Designing a minibinder against an acetyltransferase

How can a small helical protein cover a greasy surface while also accommodating the charged side chains and exposed backbone around it? That is the problem posed by this acetyltransferase site, which spans strands, loops and a helical face. Every structure and effect described here is predicted, and none rests on a binding measurement.

Target sequence: MPVYELNGKKPKIHESAFVDEMASIIGDVVLEEKVNVWPSAILRGDIEQIYVGKGSNIQDNVSIHTSPGMPTIIGEHVTIGHNAVVHGAKIGDYTIIGMGAVVLDGAKIGKHVIVGAGALVPPGKEIPDYSLVVGVPGKVVRQLSEGEIEMTKKNAEVYLELAELHLTKRKKIE

Starting binder: SSALEELRELYESEDGLMMMYIILGPSADIKTKKEREMAELYQRFFNAVSSIPDDLDPDEVDKEIDKAWKKFKKEFKKINKR

In silico complex, binder last:
Amino acid sequence: MPVYELNGKKPKIHESAFVDEMASIIGDVVLEEKVNVWPSAILRGDIEQIYVGKGSNIQDNVSIHTSPGMPTIIGEHVTIGHNAVVHGAKIGDYTIIGMGAVVLDGAKIGKHVIVGAGALVPPGKEIPDYSLVVGVPGKVVRQLSEGEIEMTKKNAEVYLELAELHLTKRKKIE
Amino acid sequence: SSALEELRELYESEDGLMMMYIILGPSADIKTKKEREMAELYQRFFNAVSSIPDDLDPDEVDKEIDKAWKKFKKEFKKINKR
Repeated sequence: MPVYELNGKKPKIHESAFVDEMASIIGDVVLEEKVNVWPSAILRGDIEQIYVGKGSNIQDNVSIHTSPGMPTIIGEHVTIGHNAVVHGAKIGDYTIIGMGAVVLDGAKIGKHVIVGAGALVPPGKEIPDYSLVVGVPGKVVRQLSEGEIEMTKKNAEVYLELAELHLTKRKKIE
Repeated sequence: SSALEELRELYESEDGLMMMYIILGPSADIKTKKEREMAELYQRFFNAVSSIPDDLDPDEVDKEIDKAWKKFKKEFKKINKR
């Protein structure tokens, strides 16, 4: 099992969550209902807590860690895209962190935000709800349209369906 | 419909396709000239925003961002029509 107790602290993983066998969940980590964690993701809660709200997807090869005094708090129905880094930050509900984006210590990202692929959100940066963020350093480009807000909801729903598929229809081949 | 069909439908609209390239960036699966042009367009947009000087007055930063966004959107629509 890729789930590790560390110094008396055990991950608290809701029974409905999907955690891939190739993922690593270490120490003070909370995964709520239907959280889905994909291959090679690493959630290491050895400094401060990592909290992941219900229905959020932590995609392939994502790294989540913390710093002293700076837990990582991920809201509900959040998408953390492939190869992203989220480190000591707060991420609001329904936000999408694009592929390979980096979110640094003390950053506070609102709800229904899209952080574009490869963007870097600097330490302590506050991103308003409904923002599109692009670049290094990341800058708010504009607010999301109604269609884009709908996409933030739909993406989380698609991953819930994919997690159910893997839980019920996947077989390991020797 | 299946999760895969819903994902495809999500990206069929112009807004959805544009967001696909923003969320996936240059790592999108590139099989056609059009797809390559779209990935390169996102890279130019990304670089334009990244290159805005940090020491500009906030109103000037906003104008440069709006300029980059409008150019991205105009070029996206042109490529998408082909």

The binder has 82 residues, and every residue named below with a higher number belongs to the target; the rest are the binder's. Each mutant is made from the running best and compared with it.

1. Q: What follows from E6W and V49Q? The binder's Glu6 has no lasting contact, while Val49 rests against the target's Val134 and Lys139 and makes a backbone hydrogen bond to the lysine. A: The predicted effect is strongly negative, so the starting design stays. Trp6 lies across Met151, Lys154 and Val158, and Gln49 keeps Val134 and bonds to the Lys139 backbone. Leu10 loses Lys154 and Tyr11 loses Met151, suggesting that the indole displaces its neighbours, though either replacement could be responsible.

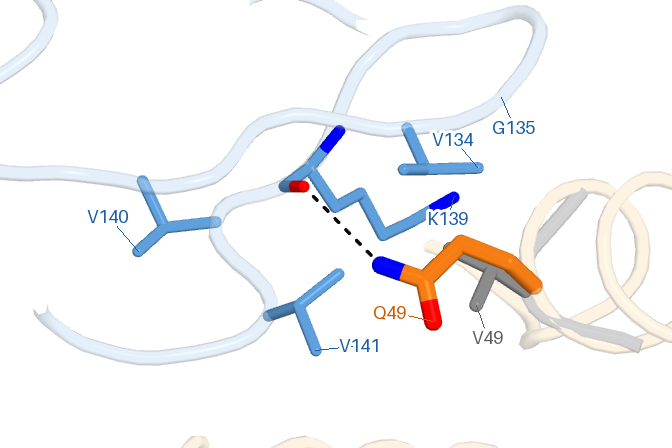
V49Q near Val134 and Lys139, with the old side chain gray, the new one orange and target residues blue. These views use one predicted model apiece and draw its polar contacts as dashes; the description keeps to bonds found in a majority of the models.

2. Q: How do S13D and R82Q fare, at two loop positions with no regular target contact? A: The predicted effect is neutral, and neither is kept. The new residues also stay off the target, which may be why the shift in charge matters little.

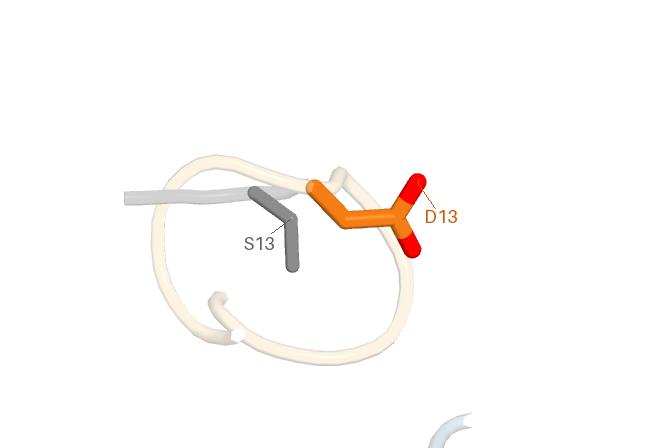
S13D, with no target residue near enough to draw.

3. Q: What about S13T with F46S? Ser13 lies off the interface, while Phe46 covers Gly118, Ala119 and Val134 through Val136. A: The predicted effect is positive, and both enter the running best. Thr13 finds no partner and Ser46 only grazes Val134 and Gly135, but Tyr42 now meets Val134 and Ser50 settles against Val136. Removing the ring may let the binder's third helix sit more comfortably, although F46S is never tested alone.

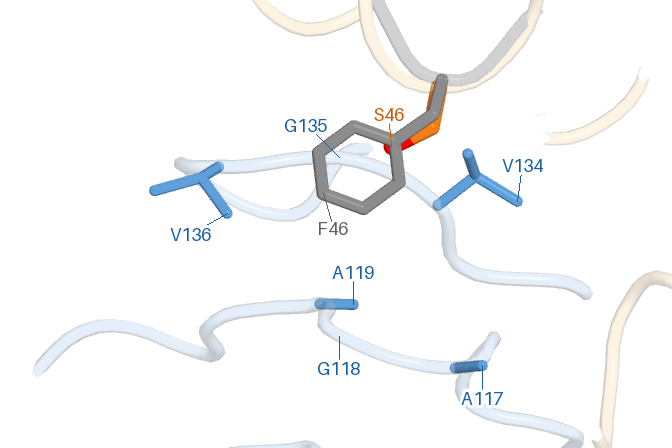
F46S beside the target's Gly118, Ala119, Val134, Gly135 and Val136.

4. Q: What do A3Q and V49T do? Ala3 nestles against Glu157 and Val158, with a backbone hydrogen bond to Glu161, and Val49 touches Val134 and Lys139. A: The prediction is negative, and both are dropped. Gln3 adds a hydrogen bond to Lys154, while Thr49 holds Lys139 but loses Val134. Crowding at position 3 or poorer nonpolar contact at 49 could outweigh the new bond.

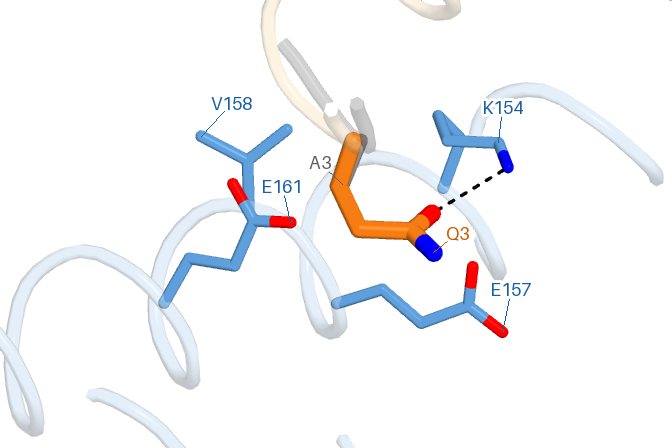
A3Q among the target's Lys154, Glu157, Val158 and Glu161.

5. Q: Leu24 leans on the target's Met99, and Gly25 brushes Ala117. What happens with L24V and G25E? A: This pair has a negative predicted effect and is discarded. Both new residues touch Met99, but Ser27 loses it, and Asp15 approaches the like-charged Glu148. Giving up a flexible glycine may reshape the loop, though the valine could contribute.

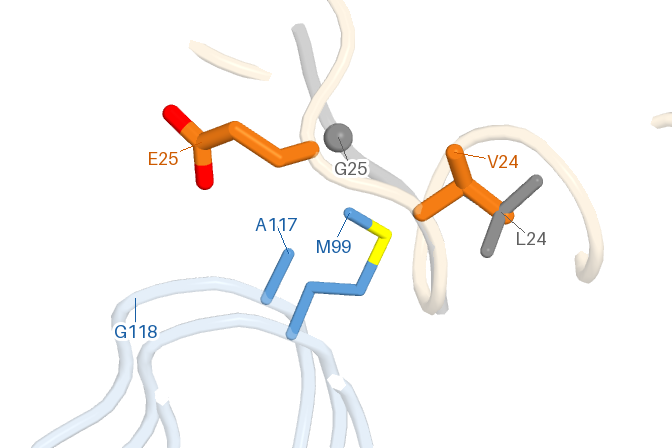
L24V and G25E near the target's Met99, Ala117 and Gly118.

6. Q: How does the binder respond to S1N and L24Y, where Ser1 skims Glu161 and Leu24 contacts Met99? A: The prediction is essentially unchanged, so the running best stands. Asn1 makes no stable contact. Tyr24 still meets Met99, suggesting that a ring can stand in for leucine here.

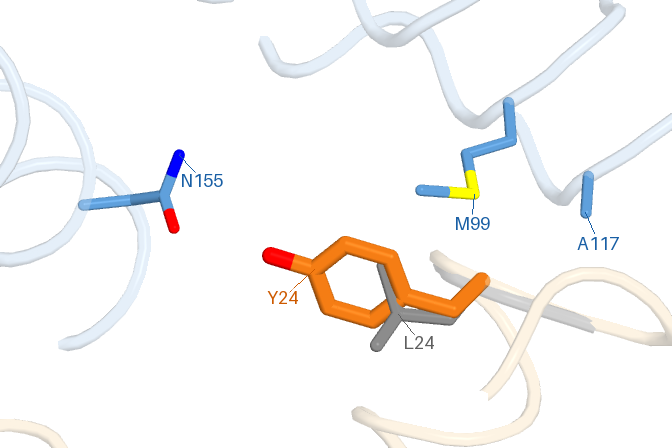
L24Y with the target's Met99, Ala117 and Asn155.

7. Q: What comes of A3W and I65Y? Ala3 sits by Glu157, Val158 and Glu161, and Ile65 lies on Lys139 and Val141. A: A strongly negative predicted effect rules the pair out. Trp3 reaches Leu162 but lacks the backbone bond to Glu161, and Glu6 and Leu7 lose Lys154. Tyr65 keeps the isoleucine's partners, and Asp54 gains a salt bridge to Lys139. The bulky indole plausibly shifts the first helix, though the tyrosine may share the blame.

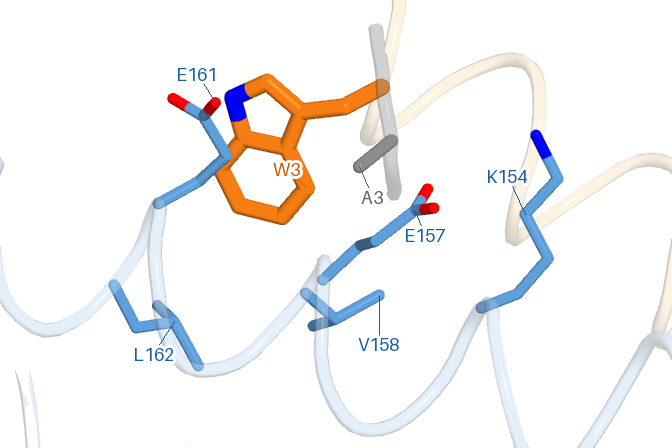
A3W facing the target's Glu157, Val158, Glu161 and Leu162.

8. Q: What is the effect of I23L and Y42F? Ile23 contacts Ile96 and Ile114 and bonds backbone to backbone with Met99. Tyr42 touches Ala117 and Val134 and hydrogen-bonds to the Ala117 backbone. A: It is predicted to be strongly negative, and neither is retained. Leu23 keeps both isoleucine contacts but loses the Met99 bond, while Phe42, lacking the hydroxyl, keeps only Val134. The likely cost is the loss of two hydrogen bonds to the target's backbone.

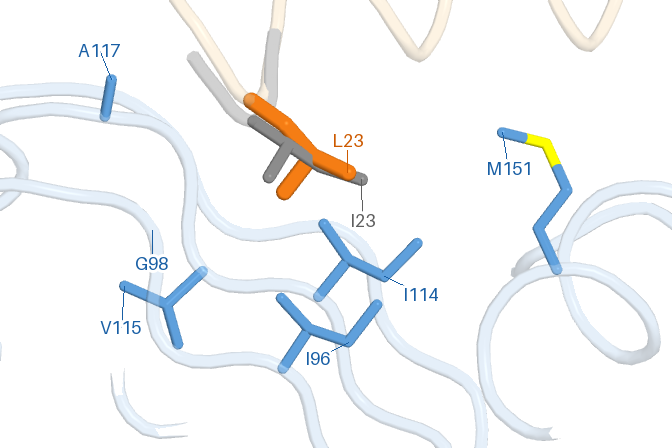
I23L beside the target's Ile96, Ile114 and Met151.

9. Q: Met20 has no persistent target contact, and Ile65 rests on Lys139 and Val141. How do M20E and I65V compare? A: They come out neutral in the prediction and are not adopted. Glu20 stays clear of the target, and Val65 reaches both old partners, so the shorter branched side chain seems sufficient.

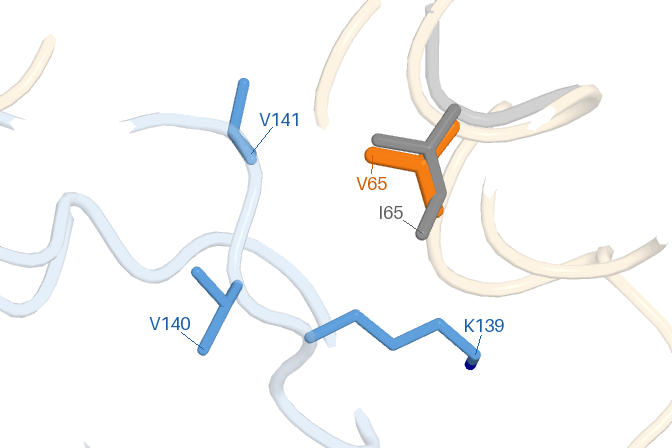
I65V over the target's Lys139, Val140 and Val141.

10. Q: What about S1M and G16A, where Ser1 lightly touches Glu161 and Gly16 just reaches Met151? A: The predicted effect is negative, leaving the running best in place. Met1 has no regular partner, and Ala16 still only grazes Met151. Glu6 and Leu7 lose Lys154 and Leu10 loses Glu150, so one or both replacements may nudge the first helix.

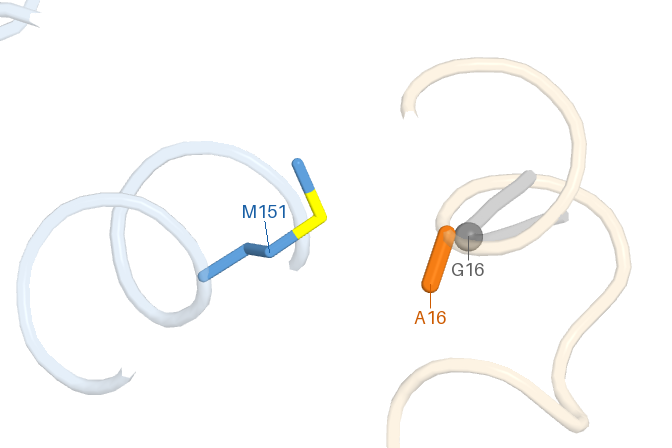
G16A next to the target's Met151.

11. Q: Leu4 contacts Val158, and Tyr11 contacts Met151. What do L4F and Y11A bring? A: Little changes in the prediction, and neither is carried forward. Phe4 adds Leu162, while Ala11 leaves the interface. Met20 now touches Met151, perhaps compensating for the missing ring.

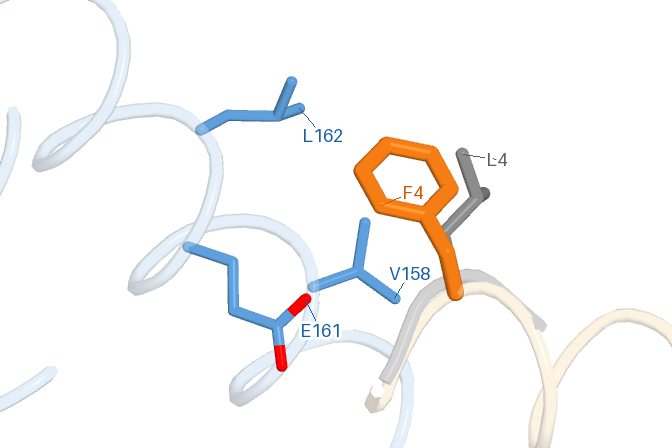
L4F near the target's Val158, Glu161 and Leu162.

12. Q: How do L10Y and V49A fare? Leu10 spans Glu150, Met151 and Lys154, and Val49 meets Val134 and Lys139. A: Together their predicted effect is neutral, so the running best remains. Tyr10 contacts only Met151, and Ala49 retains only its backbone bond to Lys139. That lysine gains a hydrogen bond from Ile52 and a salt bridge with Asp54, which may offset the lost packing.

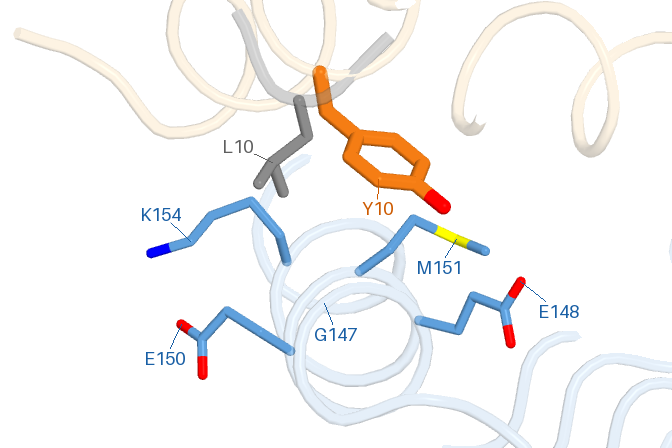
L10Y beside the target's Glu150, Met151 and Lys154.

13. Q: What follows from L24F and F45Q, where Leu24 touches Met99 and Phe45 covers Val134 and Val141? A: The prediction is strongly negative, and the mutant is set aside. Phe24 keeps Met99, but Gln45 makes no lasting contact and Trp69 loses Val141. Since tyrosine is tolerated at 24, uncovering the two valines is the likelier cause.

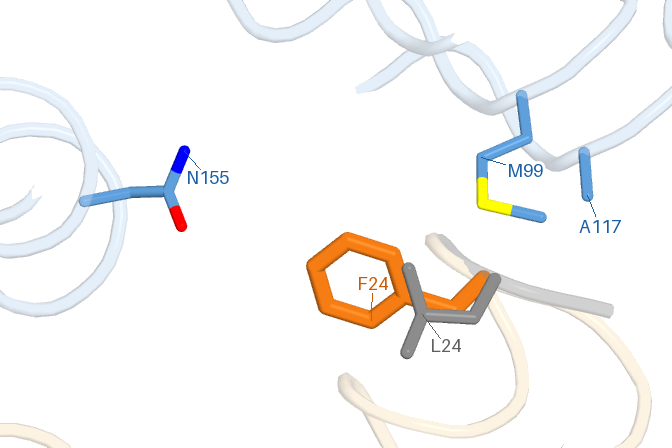
L24F with the target's Met99, Ala117 and Asn155.

14. Q: What do A3Y and I65M do? Ala3 adjoins Glu157, Val158 and Glu161, while Ile65 adjoins Lys139 and Val141. A: Their predicted effect is negative, and neither stays. Met65 keeps both partners, but Tyr3 moves onto Glu161, Leu162 and Leu165 without the backbone bond. Leu7, Leu10 and Met19 each lose contact too, again suggesting that bulk at position 3 shifts the binder.

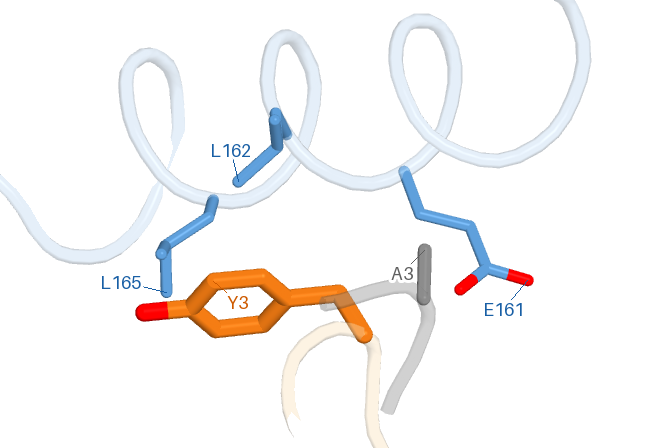
A3Y near the target's Glu161, Leu162 and Leu165, with the old binder laid onto the new pose.

15. Q: What comes of L10Y with L24E? Leu10 lies against Glu150, Met151 and Lys154, and Leu24 against Met99. A: With a positive predicted effect, this mutant becomes the running best. Tyr10 and now Ile23 touch Met151, and Glu24 keeps Met99. Glu6 and Leu7 lose their packing against Lys154, but Glu6 also escapes the like-charged Glu157. L10Y is neutral alongside V49A, so Glu24 may help, or Ala49 may mask a benefit of tyrosine. The contacts do not settle which.

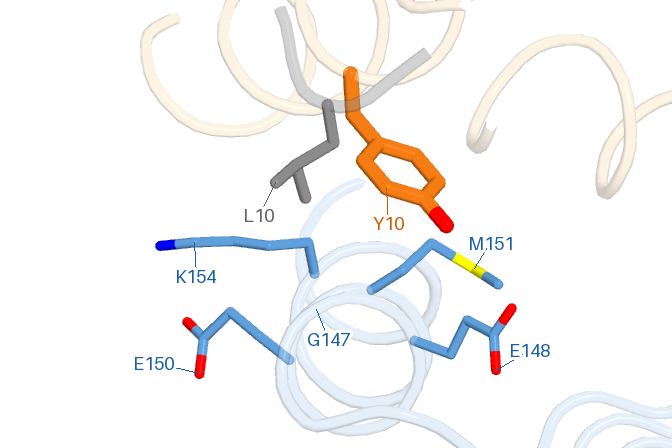
L10Y near the target's Gly147, Glu150, Met151 and Lys154.

16. Q: How do D15E and K31N fare, when neither Asp15 nor Lys31 consistently touches the target? A: The predicted effect is neutral, and neither is kept. Asn31 remains off the interface. Glu15 hydrogen-bonds to Ser145 but presses against Glu148, so repulsion may cancel the gain.

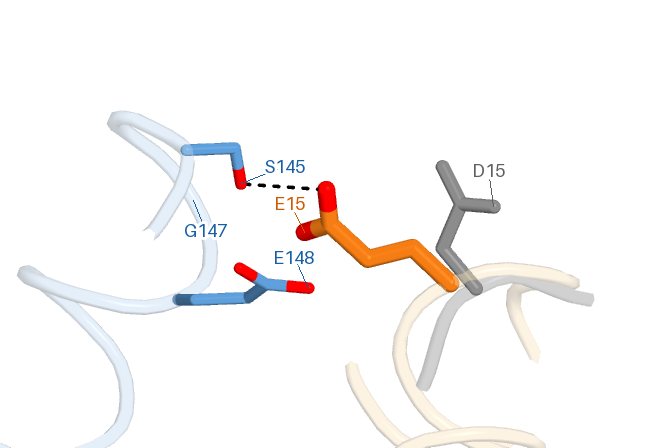
D15E beside the target's Ser145, Gly147 and Glu148.

The best design overall is mutant 15, which carries L10Y, S13T, L24E and F46S. Relative to the start, the predicted effect is strongly positive, and the interface is modelled with confidence.

Final binder: SSALEELREYYETEDGLMMMYIIEGPSADIKTKKEREMAELYQRFSNAVSSIPDDLDPDEVDKEIDKAWKKFKKEFKKINKR

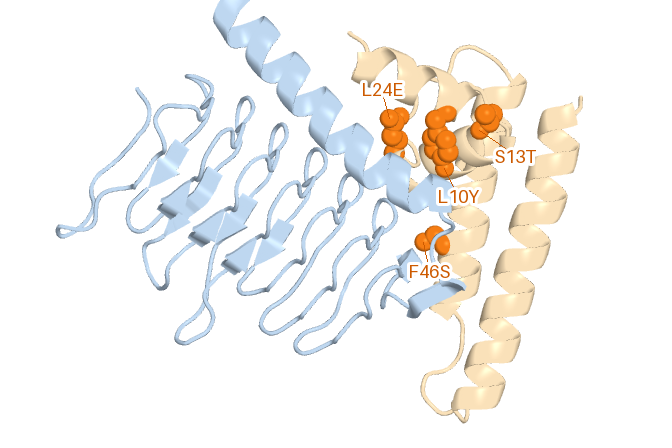
The final complex, with the target pale blue, the binder pale orange and side chains that differ from the start as orange spheres.

What does this target want from a binder? The predictions favor nonpolar cover secured by hydrogen bonds to the target's backbone. Phe45, Val49, Ile65 and Trp69 cover the strands around Val134 and Val141, with valine also tolerated at 65. Met19, Ile22 and Ile23 cover Ile96, Ile114 and Leu132. Ile22 and Tyr42 bond to the backbone of Ala117, Ile23 to that of Met99, and Ser50 to that of Val136.

Along the target's helical face, the favored design places a small Ala3 and nonpolar Leu4 and Leu7 by Val158, Tyr10 on Met151, and Glu6 in a salt bridge with Lys154. Elsewhere it has a small serine at 46 and glutamate against Met99 at 24.

Because replacements come in pairs, individual warnings are inferences. The predictions argue against enlarging Ala3, replacing Gly16 or Gly25, putting tryptophan at 6, making 45 or 49 polar, and even conservative changes at 23 and 42 that sacrifice hydrogen bonds.